Interviewer: The target is a bacterial protein containing a HicB-like antitoxin domain.

Target sequence: MNEPHYHINLFWSGEDQCWIADVPDLKPCSAHGDTRSEAIANINDAIQGWLETASERGMPIPEPRYRPAIYA

Starting nanobody, numbered sequentially: EVQLVESGGGVVQPGGSLRLSCAASGFTFRLYGMYWYRQAAGIERELIASIGLLGDTFYVDSVKGRFTISRDNSENTMYLQMNSLRAEDTGLYYCASGKGSGPYMRPDKFDYWGQGTLVTVSS

Structure prediction before any mutation:
Amino acid sequence: MNEPHYHINLFWSGEDQCWIADVPDLKPCSAHGDTRSEAIANINDAIQGWLETASERGMPIPEPRYRPAIYA
Amino acid sequence: EVQLVESGGGVVQPGGSLRLSCAASGFTFRLYGMYWYRQAAGIERELIASIGLLGDTFYVDSVKGRFTISRDNSENTMYLQMNSLRAEDTGLYYCASGKGSGPYMRPDKFDYWGQGTLVTVSS
């Protein structure tokens, strides 16, 4: 599977006591987990669901355009 | 125990409006993607709209511009404002919830489902 290389933000939420992941180029596309590994597994599943939906409906797949803050 | 309870369905004339609610309990609502599906008689459930953890939204083309999904994390409630209703909008409307969010999740992958609220648009 030639998946576009989407940026994933992964961070700890002190308010929710969990890890949150989101994909800024896909809206909506976010997930949470009790560990980094769980949050990544859940966001990977969400990305897959996004791509399957786009394929099934003939929608264009968004290009990875996000610029992380280290390059801003 | 987790519960999703839909409400706000009813009978309405074409061109009318309804506001559906989905009250959630038993889980950390703000951390879950929330979804509206509808099921017409003899048809599989179809995705209508979704709203992610960050408040971003997705709508299928058939409802875009007519329906608005929203969530109130302080009240653990998701809403669907349905305007300009048409006969083809008739069906059972279900809310669903999953740990990830996206524009499409297979129905058998959601952690939680409601029982449905009936919307009838009669001409």

Designer: All structures and binding effects here are computed predictions, not measurements.

Interviewer: What does Y32R+G52E+F58L do?

Designer: Predicted affinity falls. Originally, Y32 in CDR1 rests on target H32, while in CDR2, G52 grazes target P28 and S30, and F58 covers target P28 and M59. The mutant cannot be placed reliably, so its contacts are unknown. Trading away two aromatic rings and adding two charges may be costly, but no single edit can be blamed.

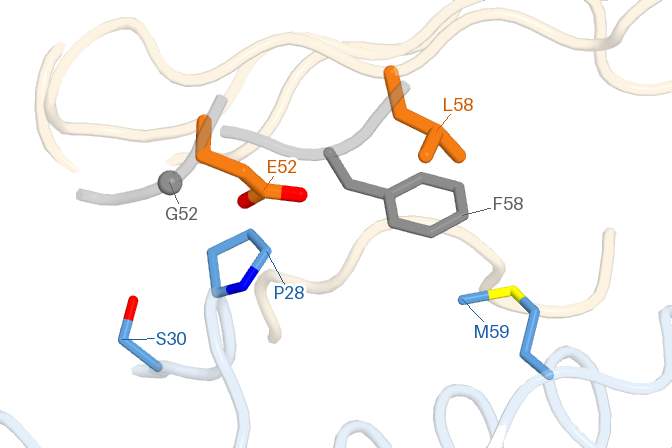
Binder edits F58L and G52E near target P28, S30 and M59, with old side chains gray, new ones orange and target residues blue. In every panel, a dashed line is a polar contact in that particular model; the discussion ignores those that don't recur across predictions.

Interviewer: What about G100I in CDR3?

Designer: Predicted affinity is essentially unchanged, so the starting design stays. Glycine only brushes target S30 and A31, whereas isoleucine lies against A31 and the target's helical N42, D45 and A46. Meanwhile, binder F58 leaves target P28, and binder S101 loses a hydrogen bond to the backbone of target S30. The gains and losses may cancel.

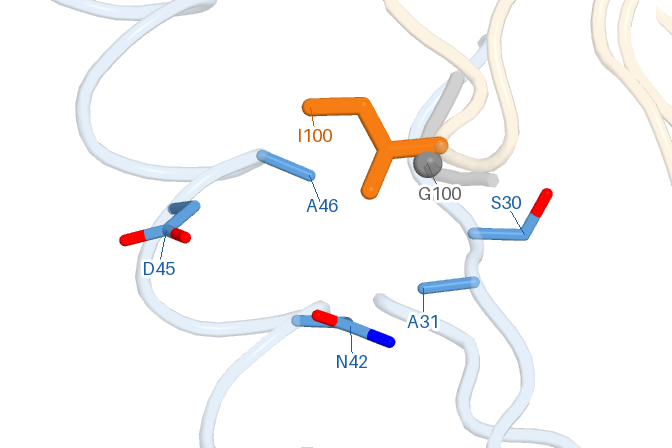
Binder edit G100I with target S30, A31, N42, D45 and A46.

Interviewer: How does G100L+Y104F+K109E fare?

Designer: It far outperforms the start in silico and becomes the best design so far. All three edits lie in CDR3. L100 reaches target A31, N42, D45 and A46. F104 settles against target T53, R57 and M59, where tyrosine only skimmed G49 and T53. K109 grazed target D45, and E109 has no lasting partner. Added nonpolar packing plausibly helps, but isoleucine at 100 reached the same residues without benefit, so the credit stays with the set.

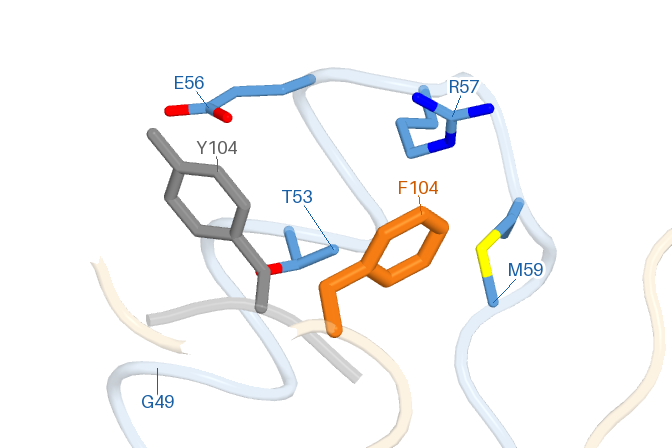
Binder edit Y104F with target G49, T53, E56, R57 and M59.

Interviewer: And adding L31R+L53F+T57W to that?

Designer: That is expected to hurt badly. L31 in CDR1 had nestled among target D16, C18, I20 and H32. In CDR2, L53 lay on target I20, S30 and A31, and T57 hardly reached target K27. No dependable binding arrangement emerges for the mutant. Charge and extra bulk may fit poorly on these partly nonpolar target strands.

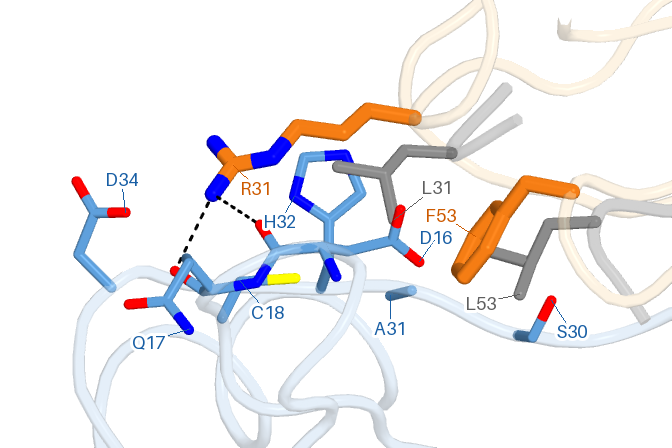
Binder edits L31R and L53F near target D16, C18, S30, A31 and H32.

Interviewer: What happens with L31I+Y32L+L53I?

Designer: Predicted affinity drops steeply. I31 loses target C18, L32 gives up the tyrosine's faint touch on target H32, and I53 keeps target S30 but loses I20 and A31. Binder R30 and K99 also lose packing. Isoleucine branches closer to the backbone than leucine, so shape may matter here as well as hydrophobicity.

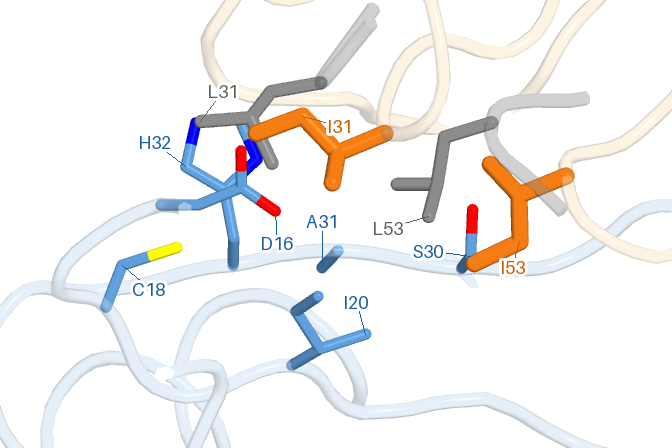
Binder edits L31I and L53I with target D16, C18, I20, S30, A31 and H32.

Interviewer: What comes of G98A+G102Y+F110V?

Designer: Predicted affinity rises, and all three CDR3 edits carry forward. G102 merely grazed target P28, but Y102 lies against A46, G49 and W50 on the target helix. A helical glycine leaves a shallow hollow that could suit a flat ring. Binder R106 also gains salt bridges to target E52 and E56. Positions 98 and 110 make no steady target contact before or after, though they could influence loop shape.

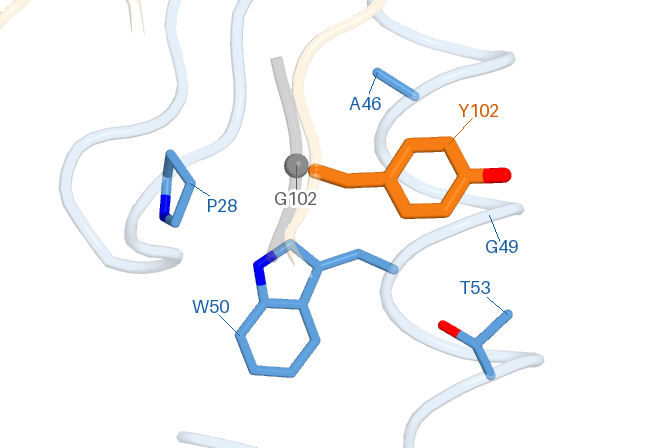
Binder edit G102Y with target P28, A46, G49, W50 and T53.

Interviewer: How about L31Y+P103Y+R106H?

Designer: This mutant severely underperforms in silico. L31 had contacted target D16, I20 and H32, P103 sat against target P28 and W50, and R106 paired with target E52 and E56. The new geometry is too uncertain to describe. The tyrosines may crowd their sites, and a mostly neutral histidine is a poor substitute for arginine beside two glutamates.

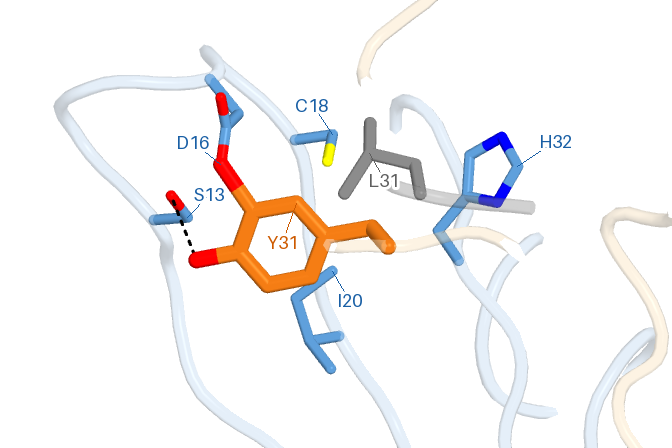
Binder edit L31Y with target S13, D16, C18, I20 and H32.

Interviewer: Where does L53I+Y102R+F104L land?

Designer: Far below the best design so far in predicted affinity. I53 gains firmer contact with target S30, and L104 exchanges target R57 for A54. R102 keeps target A46 and G49 but loses W50. Replacing ring packing with a flexible, charged chain is a plausible cause, although binder L31 also slips off target I20.

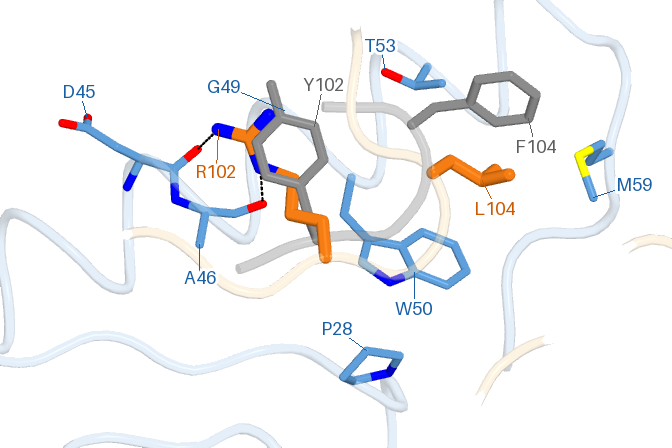
Binder edits Y102R and F104L near target A46, G49, W50, T53 and M59.

Interviewer: What does S101A do alone?

Designer: It makes little difference in silico and is not kept. Like serine, alanine rests on target S30 and forms a backbone-to-backbone hydrogen bond with it. That bond needs no side-chain hydroxyl, which probably explains the tolerance.

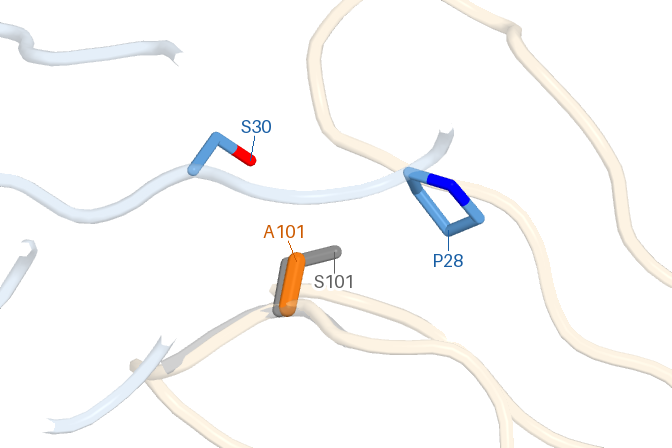
Binder edit S101A with target P28 and S30.

Interviewer: And P103A?

Designer: It is expected to help, and it joins the best design so far. Proline lay against target P28 and W50. Alanine keeps the W50 contact and forms a backbone-to-backbone hydrogen bond with P28. Proline has no backbone NH to donate, so freeing that group is a likely reason for the gain. Binder L54 also regains contact with target D22.

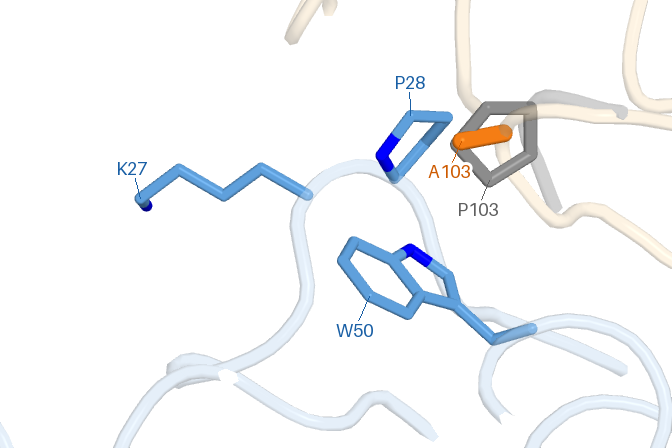
Binder edit P103A with target K27, P28 and W50.

Interviewer: What is the effect of F104Q?

Designer: Predicted affinity holds level, and phenylalanine stays. By now the ring leans on target R57, whereas glutamine only skims target T53, A54, R57 and M59. This suggests that the ring's packing contributes little in this design.

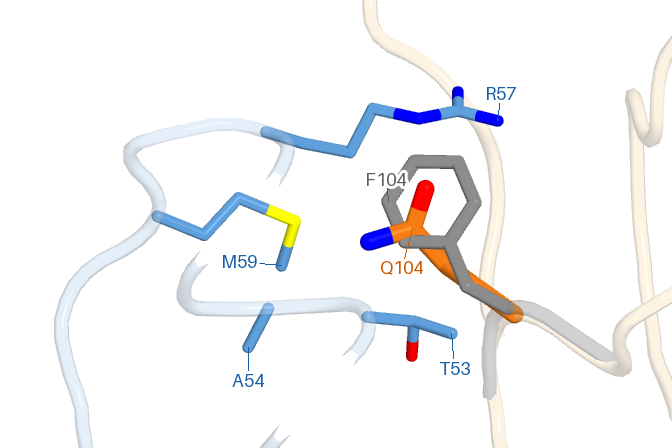
Binder edit F104Q with target T53, A54, R57 and M59.

Interviewer: How does L53I+F58Y+Y102L compare?

Designer: It underperforms in silico. I53 moves into closer contact with target S30, and Y58 meets target M59 as phenylalanine did. L102 retains target A46 and W50 but loses G49. Leucine may cover that stretch of helix less fully than a ring, though the other edits could contribute.

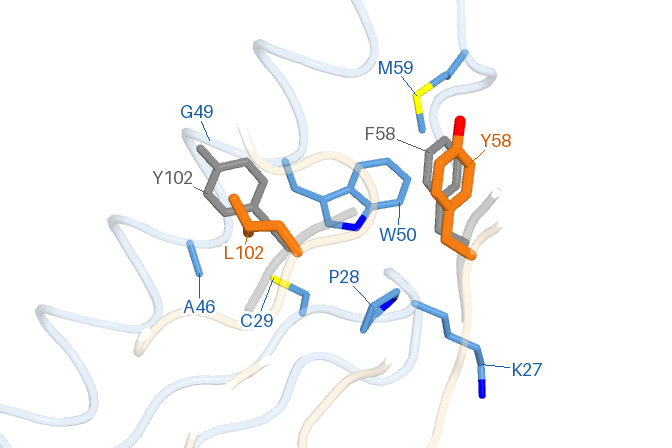
Binder edits Y102L and F58Y near target P28, A46, G49, W50 and M59.

Interviewer: What about Y102G by itself?

Designer: Predicted affinity falls sharply. Packing against target A46, G49 and W50 gives way to glancing contacts with P28, C29 and W50. Binder L100 also loses target D45, and binder R106 loses target T53. This isolates the tyrosine as important, perhaps both for covering the helix and for positioning its neighbors.

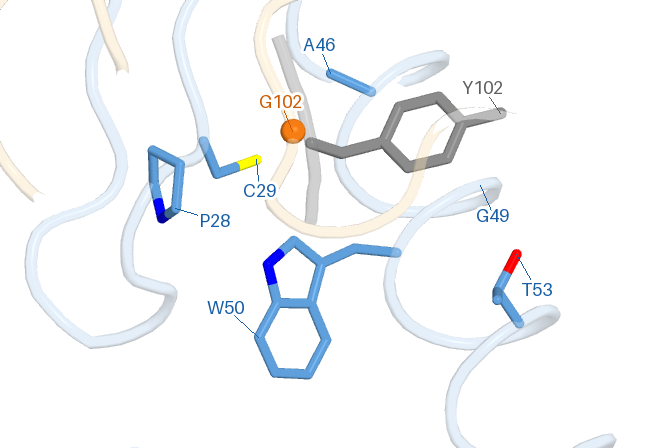
Binder edit Y102G with target P28, C29, A46, G49, W50 and T53.

Interviewer: And L100I+S101G+Y102V?

Designer: These are expected to hurt greatly. Position 100 shifts from target N42 and D45 to A46. G101 makes backbone hydrogen bonds with target C29 and S30 but loses serine's packing, and V102 misses target G49. The extra hydrogen bond apparently cannot offset a missing ring and a possibly floppier loop.

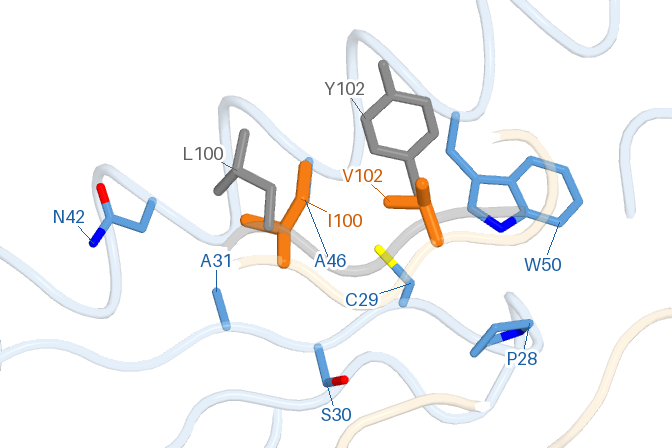
Binder edits Y102V and L100I near target C29, S30, N42, A46 and W50.

Interviewer: What does G52F+S101Y+A103S give?

Designer: A large fall in predicted affinity. G52 had grazed target P28, while S101 and A103 bonded to the backbone of target S30 and P28, respectively. The mutant has no trustworthy placement. All three original residues are small and near the same target segment, so crowding by two new rings is a reasonable guess.

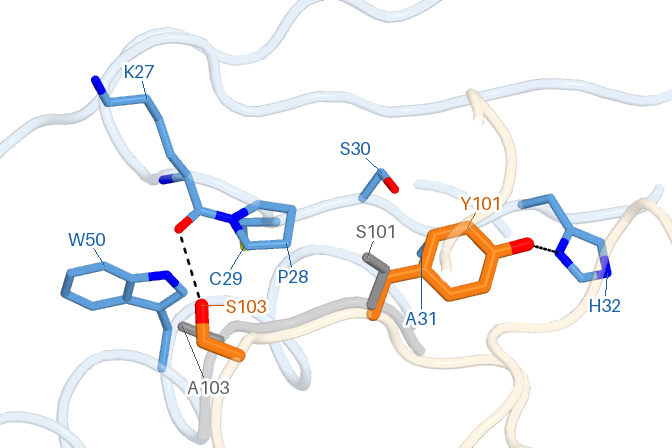
Binder edits S101Y and A103S near target P28, C29, S30 and W50.

Interviewer: And S101Y on its own?

Designer: It underperforms by a wide margin in silico. The backbone bond to target S30 survives, but packing moves from S30 to target P28. Binder D56 loses target K27 and P28, and binder F58 trades target M59 for P28. Since alanine is tolerated at 101, the likely problem is bulk displacing CDR2.

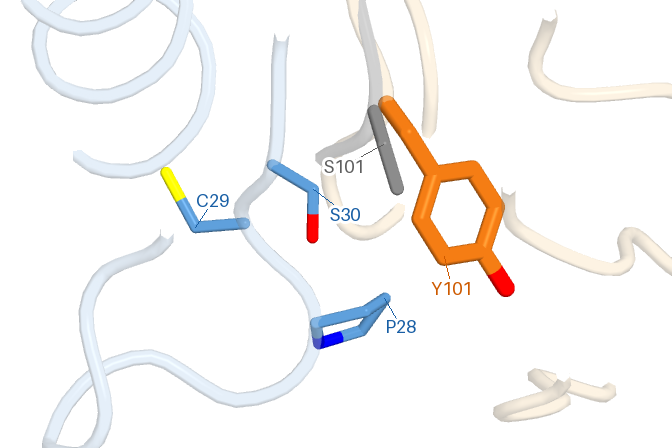
Binder edit S101Y with target P28, C29 and S30.

Interviewer: What happens with T28Q in CDR1?

Designer: Predicted affinity scarcely moves, so threonine remains. Both side chains only brush target D16. Exchanging one neutral polar residue for another at the rim seems to offer nothing new.

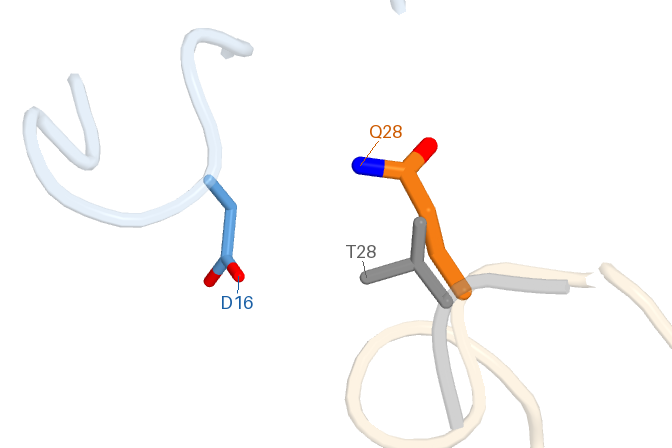
Binder edit T28Q with target D16.

Interviewer: How does F104H fare?

Designer: It roughly ties in silico and is not adopted. Histidine keeps phenylalanine's packing against target R57 and adds a hydrogen bond to it. That bond may simply replace one with water. As with glutamine, the position appears tolerant.

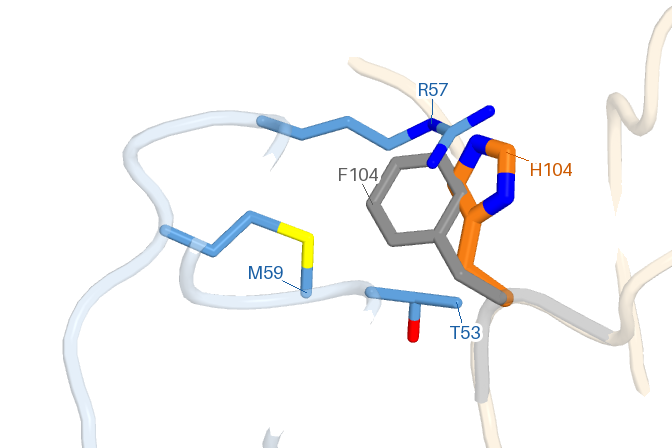
Binder edit F104H with target T53, R57 and M59.

Interviewer: Which design is best overall?

Designer: The one carrying G98A+G100L+G102Y+P103A+Y104F+K109E+F110V. Its predicted affinity is far above the start's, and its interface is modelled with confidence.

Final sequence: EVQLVESGGGVVQPGGSLRLSCAASGFTFRLYGMYWYRQAAGIERELIASIGLLGDTFYVDSVKGRFTISRDNSENTMYLQMNSLRAEDTGLYYCASAKLSYAFMRPDEVDYWGQGTLVTVSS

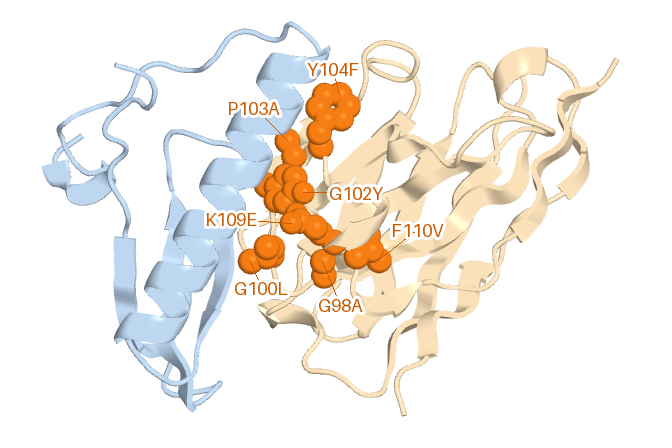
The whole final complex, with the target pale blue, the binder pale orange and side chains that differ from the start as orange spheres.

Interviewer: So what does this target want from a binder?

Designer: The predictions favor a CDR3 that bonds to the target backbone at P28 and S30 while covering the nearby helix. Single edits give the clearest guidance: tyrosine at 102 against target A46, G49 and W50, a small serine or alanine at 101, and alanine rather than proline at 103. Position 104 accepts phenylalanine, glutamine or histidine.

Other preferences rest on combined edits or contacts alone, so they are less certain. They include leucine at 100 against target N42 and D45, and arginine at 106 facing target E52 and E56. In CDR1, the favored design keeps R30 paired with target D16, and L31 on target C18, I20 and H32. In CDR2 it keeps a small G52, leucine at 53, and F58 against target M59.

The predictions argue against bulk at 101 and against giving up the ring at 102. Every combination altering L31 or L53 also loses predicted affinity, even with isoleucine, so both are best left in place.